# Refining a nanobody against mussel cellular retinoic acid-binding protein 2

The target is cellular retinoic acid-binding protein 2 from Mytilus. Its site combines a largely hydrophobic helical patch, a phenylalanine-bearing turn and strand edge, and an acidic turn.

Target sequence: MALDEIKAQICGKWKLDRSENFDDFLKELGLNVVFRKMAESAKPVVEFTIEDNTIKMISKVSFFNQVINIKLDGEYQQSFEGTEMNCNSKWENNKLITEANPIDGKGKTQKFQRERVNDELVQTMWVGDVVCVRTFKPTD

Starting nanobody: QLQLVESGGGLVQAGGSMRLSCAASGTIRNYLIGWHRQAPGKQRELVAKILDSATYYDDSVKGRFTISRDNTKNTVYLQMNSLKVEDTAVYYCAALNVRGDPPIYWGQGTQVTVSS

The two are predicted to dock like this:
Amino acid sequence: MALDEIKAQICGKWKLDRSENFDDFLKELGLNVVFRKMAESAKPVVEFTIEDNTIKMISKVSFFNQVINIKLDGEYQQSFEGTEMNCNSKWENNKLITEANPIDGKGKTQKFQRERVNDELVQTMWVGDVVCVRTFKPTD
Amino acid sequence: QLQLVESGGGLVQAGGSMRLSCAASGTIRNYLIGWHRQAPGKQRELVAKILDSATYYDDSVKGRFTISRDNTKNTVYLQMNSLKVEDTAVYYCAALNVRGDPPIYWGQGTQVTVSS
């Protein structure tokens, strides 16, 4: 049920169209200016697929190729920018929501929300008091 | 101050394999680690880099080289397969702290020579 809705609404390939507050988000995470400039210049293509009851998120940018496996049935671990995170994801009100907490207490909690709004994928990200929105359009 | 020491270089025949190691004096968890190479008379060029599980490879080595890391040993590896004479170079590892002040730390380099 949840995976069927996610497949219908979120899965597919999406190319970054626009960002709001992305530099402030990266600054709040403590990323240095060299890395922030690399990230800000990127226009990633993100692909969501479903494999074995897991949502696979593949992000391709000119300087990195990253795969994230999102699970709905319990905690899972992922690394974000050098920090090991304990993650929980849920599908609620047509939103794929992830909360990521640093395992060793070094770093900040991050929250992600992904929602299809009018044929666009809207990704909202929170860290501290900073809210960042990245909007993607369908692509081949 | 992070210190980087490369090892594993040497002489290998074309078509062969070799594994380079970059051992760090401290944790590499917050570091973007890259392997670069410099052939005689050429500029130093990026070969591969890794941050967490995210990797990048130059087109000239895609499918032949694999970068990996072992955080418990603070070491990054470059597995080089199907080596070509064109891969002959001094290989350097470099580290950039993604969260702190951005000095780039460099190793001393290790020579890789691929003979035909």

All structures and binding outcomes here are computed, not measured. Numbering is sequential along each chain rather than by an antibody scheme.

Initially, the binder's CDR2 lies along target F63, F64 and N65 and reaches E81 and G82, while CDR3 covers the target around L31, N32 and F35. Each round modifies the incumbent, the best design so far, and replacements carry forward only if the variant beats it.

## Round 1: A54G + R99W

The binder is altered by A54G + R99W, and its predicted grip loosens greatly. Binder A54 rests against target F64 and Q66, while R99 hydrogen-bonds to target T83 and the backbone of L29 and E81. Glycine removes a methyl group, and tryptophan probably cannot reproduce arginine's spread of donors. The variant has no reliable placement, so this is inference.

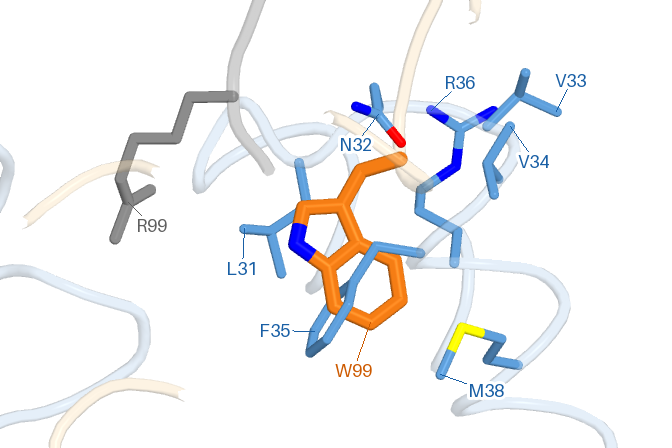
R99W laid onto the earlier pose near target L31, N32 and F35, with the old side chain gray, the new one orange and target residues blue. Here and below, any dashes link polar atoms that lie close in one sampled model; the text goes by what most predictions agree on, which may be fewer bonds.

## Round 2: D52A + V98I

With D52A + V98I, predicted binding persists about unchanged, and the incumbent stays. Isoleucine keeps valine's contacts with target L31, N32 and F35. Alanine gives up D52's hydrogen bonds to the target's E81 and G82 backbone and leans on G82 and E84. Binder S53 gains bonds to E84 while R99 loses some contacts, changes that may cancel.

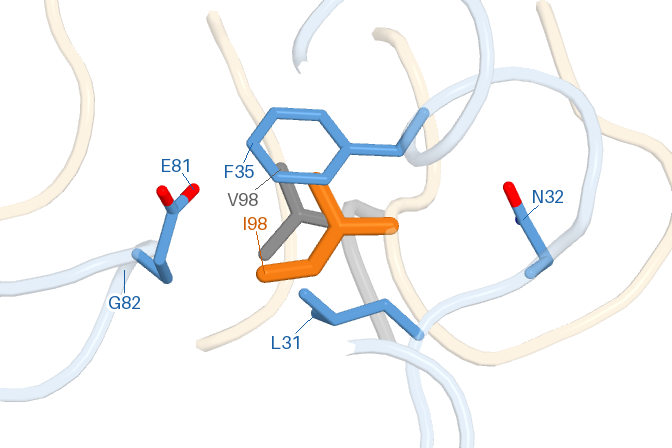
V98I beside target L31, N32 and F35.

## Round 3: N30H + D52Q + P102L

Introduced together, N30H + D52Q + P102L severely compromise predicted affinity. Binder N30 only grazes the acidic turn, D52 bonds to it, and P102 sits against target V34. Larger side chains may crowd either spot, but the variant's position is too uncertain to tell.

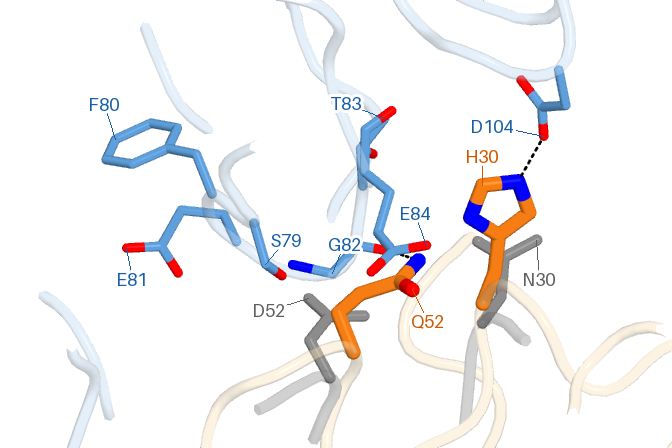
D52Q and N30H with target S79 through E84 and D104.

## Round 4: R29S + Y56N + R99I

If the binder acquires R29S + Y56N + R99I, the complex is expected to be far less stable. The replacements remove the charge that pairs with target D104, the ring lying on target S62 through F64, and R99's hydrogen-bonding group. No dependable arrangement emerges, and these losses cannot be separated.

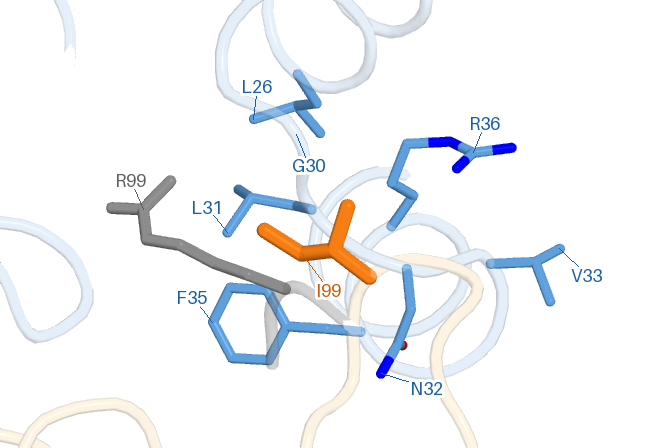
R99I superimposed on the earlier pose, near target G30, L31 and N32.

## Round 5: L51E + N97Y

The model estimates that L51E + N97Y sharply diminishes binding, leaving the geometry unresolved. Binder L51 nestles against target F35 and F64, where burying a carboxylate would probably be costly. N97 bonds to target N32 through its own backbone, so tyrosine's effect is harder to judge.

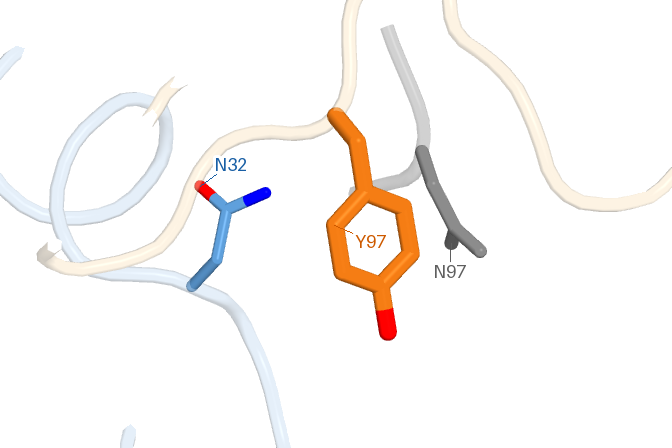
N97Y overlaid on the earlier pose beside target N32.

## Round 6: D52N + T55Y

Following D52N + T55Y, the binder is predicted to bind more weakly. D52 bonds to the acidic turn, and T55 pairs backbone to backbone with target N65. Tyrosine could in principle keep that pairing, and without a trustworthy new structure the contacts do not explain the decline.

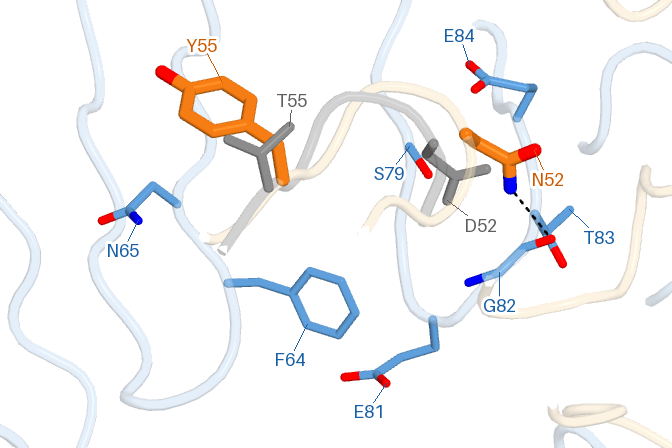
D52N and T55Y with target N65, S79, E81 and G82.

## Round 7: A54M + Y56F

The binder takes on A54M + Y56F, and its modelled grip loosens. Both original residues touch target F64. Methionine may be too long for alanine's niche by target Q66, or tyrosine's hydroxyl may matter; the uncertain placement cannot distinguish these possibilities.

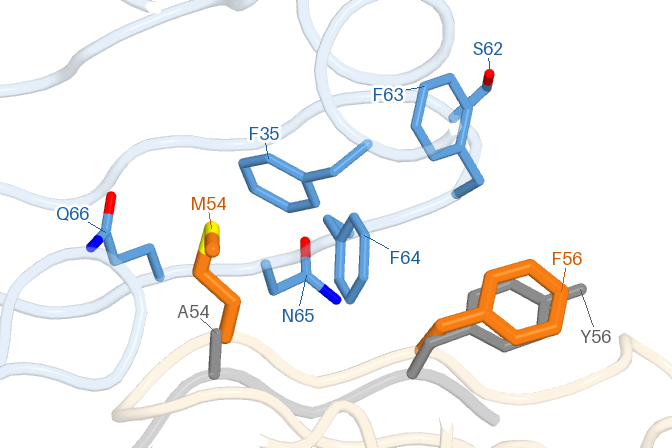
Y56F and A54M beside target S62 through Q66.

## Round 8: D52Q + R99F + G100F

For D52Q + R99F + G100F, computed binding deteriorates greatly, and no clear binding mode remains. Besides changing D52 at the acidic turn, this strips away R99's polar tip and adds bulk where G100's backbone bonds to target N32. Plausibly, adjacent rings fit this close approach poorly.

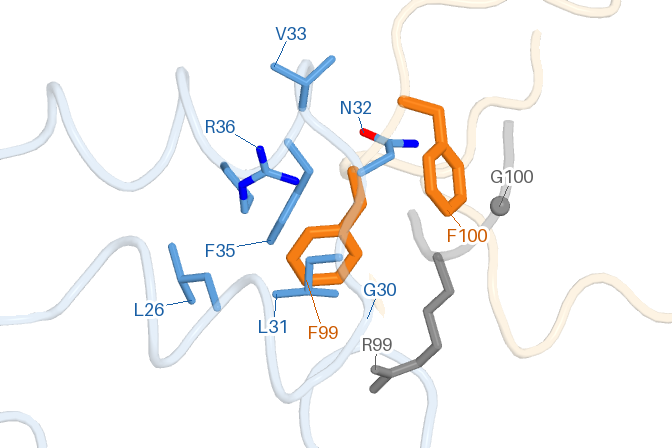
R99F and G100F laid onto the earlier pose near target G30, L31 and N32.

## Round 9: L32F + A54G + I104T

Introducing L32F + A54G + I104T gives a much lower predicted affinity. Binder L32 and A54 both touch target F64, whereas binder I104 has no persistent partner. Enlarging one neighbour of that ring and shrinking another may spoil the fit, though the new contacts cannot be established.

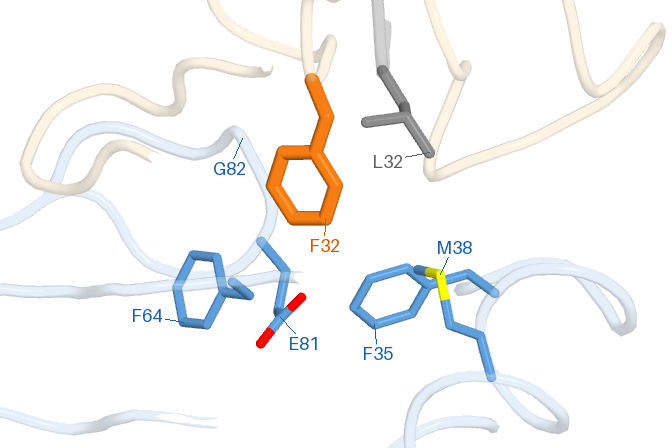
L32F with target F35, M38 and F64.

## Round 10: K49H + D52G + P103S

Once the binder acquires K49H + D52G + P103S, the complex is predicted to be more stable, and this variant becomes the incumbent. Where K49 merely leans on target F63, histidine hydrogen-bonds to its backbone and lies against F64. Glycine surrenders D52's bonds, but binder L51 now reaches target G82 and S53 bonds to target Q66. Position 103 makes no lasting contact either way. Histidine's fit and a more pliable, less acidic CDR2 could both contribute.

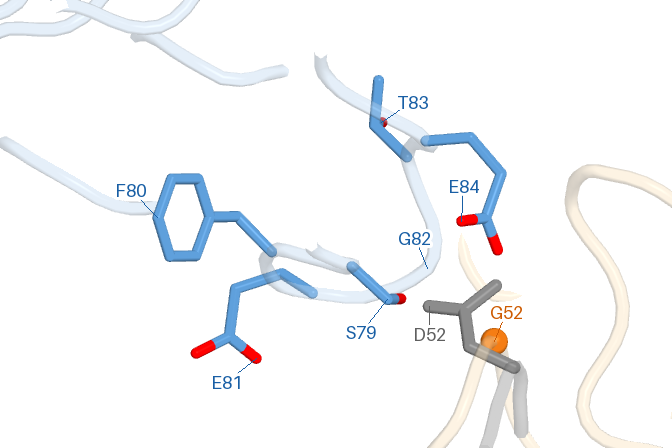
D52G beside target S79 through E84.

## Round 11: H49K + R99W

By the model's estimate, H49K + R99W greatly diminishes binding. Restoring lysine removes the ring that engages target F63 and F64, while tryptophan displaces the arginine bonded to the target's L29 and E81 backbone. The binder can no longer be placed reliably. Since the starting design seats with lysine, suspicion falls more on tryptophan.

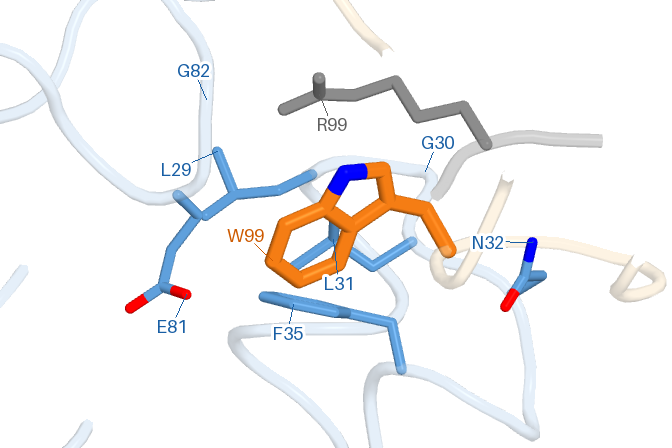
R99W overlaid on the earlier pose near target L29, G30, L31 and E81.

## Round 12: L32H + T55V + D101G

After L32H + T55V + D101G, predicted binding is far weaker, with no settled orientation. Histidine puts polarity where binder L32 meets target F64, a plausible cost. Valine should permit T55's backbone pairing with target N65, and D101 only brushes target N32, although either replacement could alter loop shape.

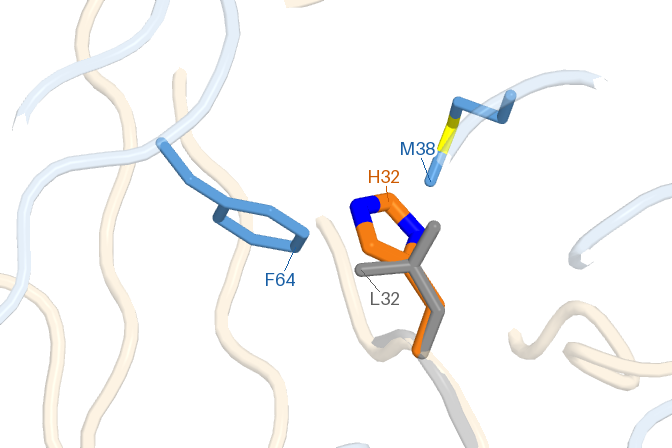
L32H superimposed on the earlier pose beside target M38 and F64.

## Round 13: S53N + T55G

Altering the binder by S53N + T55G loosens its predicted grip. Asparagine trades serine's bond to target Q66 for bonds to S79 and E84, and glycine retains the pairing with target N65. These contacts do not obviously explain the loss; glycine may make the binder's strand too flexible.

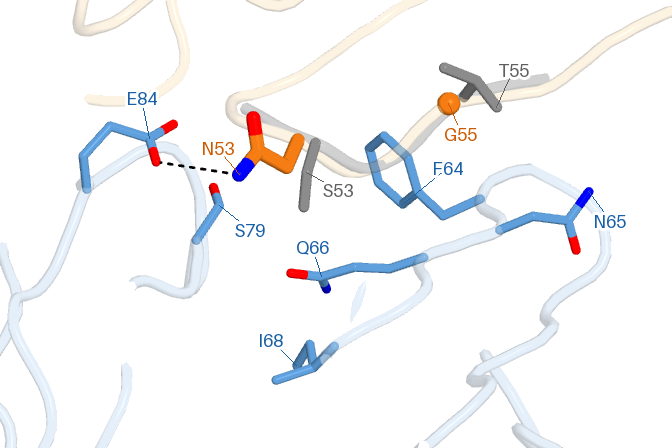
S53N and T55G with target N65, Q66, S79 and E84.

## Round 14: R29S + L32Y + S53G

With R29S + L32Y + S53G, modelled binding deteriorates steeply relative to the incumbent. The side chains bonding to target D104 and Q66 disappear, and a bulkier ring replaces the leucine against target F64. Crowding there is possible, but the resulting complex is too ill-defined to confirm it.

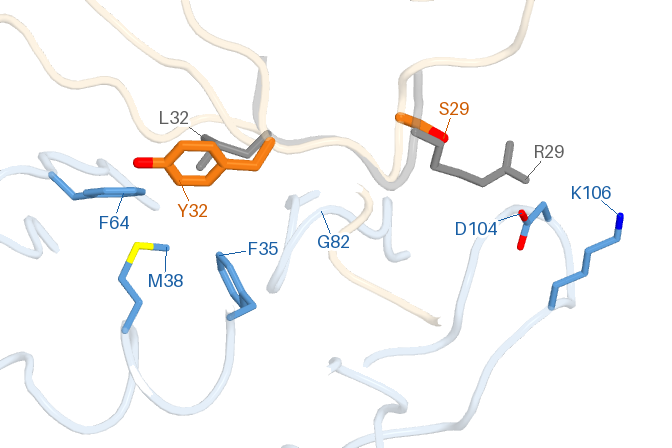
L32Y and R29S with target F35, F64, D104 and K106.

## Round 15: L51F + R99S + G100L

Placed in the binder, L51F + R99S + G100L badly compromise computed affinity. L51 fits among target F35, F64, E81 and G82, perhaps with little room to spare. Serine lacks R99's reach toward the target backbone, and leucine may hinder G100's approach to target N32. No credible placement is available to test these ideas.

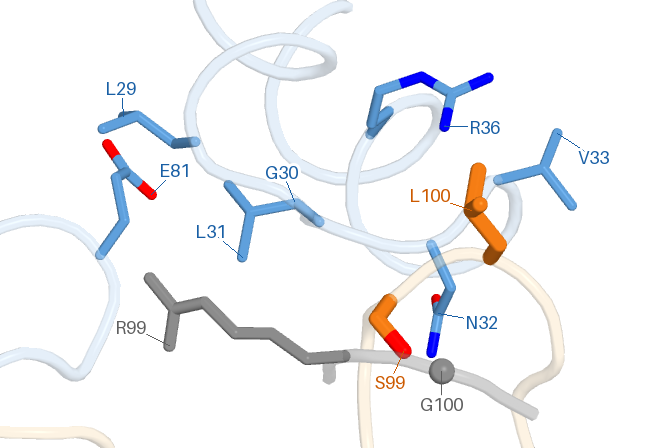
R99S and G100L laid onto the earlier pose near target L29 through V33 and E81.

## Round 16: R29S + S53D

Given R29S + S53D, the complex is expected to be more stable, and both replacements enter the incumbent. Aspartate exchanges serine's hydrogen bond to target Q66 for bonds to Q78 and the S79 backbone, while resting against Q66 and S79. This happens despite the nearby negative charge of target E84. Binder S29 loses the salt bridge to target D104 but also escapes possible repulsion from K106. The new bonds are an attractive explanation, although neither replacement is tested alone.

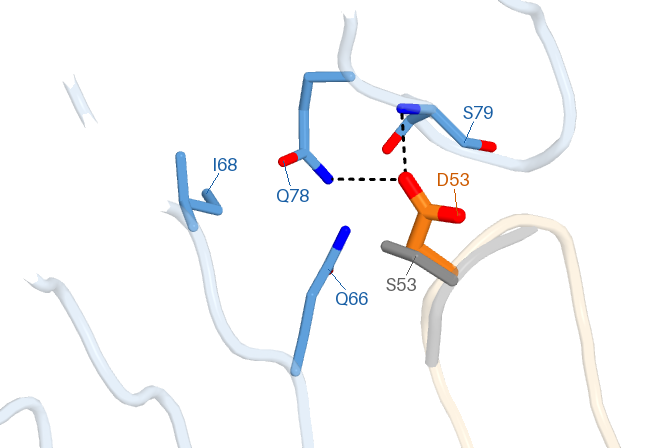
S53D with target Q66, I68, Q78 and S79.

## Round 17: D53T + P102H

The model estimates that D53T + P102H diminishes binding drastically, leaving the binder's position in doubt. Threonine probably cannot match aspartate's bonds to target Q78 and S79, while histidine replaces a compact, rigid contact with target V34. Either could be responsible.

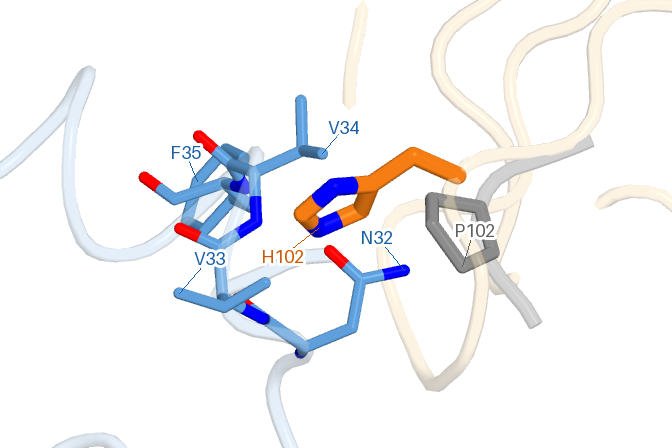
P102H overlaid on the earlier pose beside target N32 through F35.

## Round 18: L96I + I104L

Following L96I + I104L, the binder is predicted to bind about as strongly as before, so the incumbent stays. L96 by now only skims target V34, and isoleucine makes no consistent contact. Binder position 104 has no regular partner before or after. Such conservative, peripheral replacements would be expected to matter little.

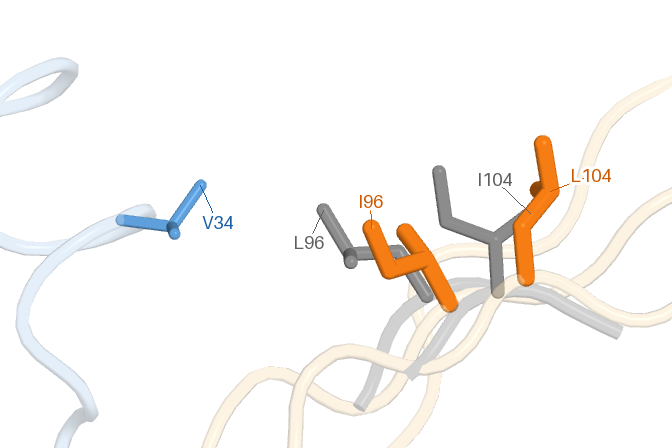
L96I and I104L with target V34.

## The final design

The best design comes from round 16 and carries R29S + K49H + D52G + S53D + P103S. Its predicted binding is far better than the starting nanobody's, though the modelled interface is only moderately certain.

Final sequence: QLQLVESGGGLVQAGGSMRLSCAASGTISNYLIGWHRQAPGKQRELVAHILGDATYYDDSVKGRFTISRDNTKNTVYLQMNSLKVEDTAVYYCAALNVRGDPSIYWGQGTQVTVSS

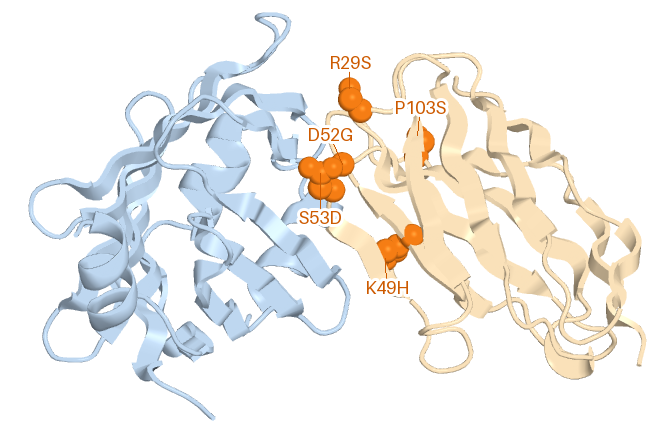
The whole final complex, with the target pale blue, the binder pale orange and side chains that differ from the start as orange spheres.

## What this target wants

The predictions favor modest hydrophobic side chains around target F35 and F64: leucine at binder positions 32 and 51, alanine at 54, and valine or isoleucine at 98. Binder H49 and Y56 engage target F63, while P102 covers target V34.

Polar contacts appear to set the register. The favored design keeps arginine at 99 to reach the target backbone, pairs T55 with target N65, and presents the backbone of N97, V98 and G100 to target N32. Near the acidic turn it has glycine at 52 and aspartate at 53, the latter bonding to target Q78 and S79, while binder framework residues R69 and N71 engage target E84.

The predictions disfavor variants that replace R99, add bulk at 100, exchange P102, or put larger or polar residues at 32 and 51. Because every round combines replacements, these preferences remain inferences about individual positions.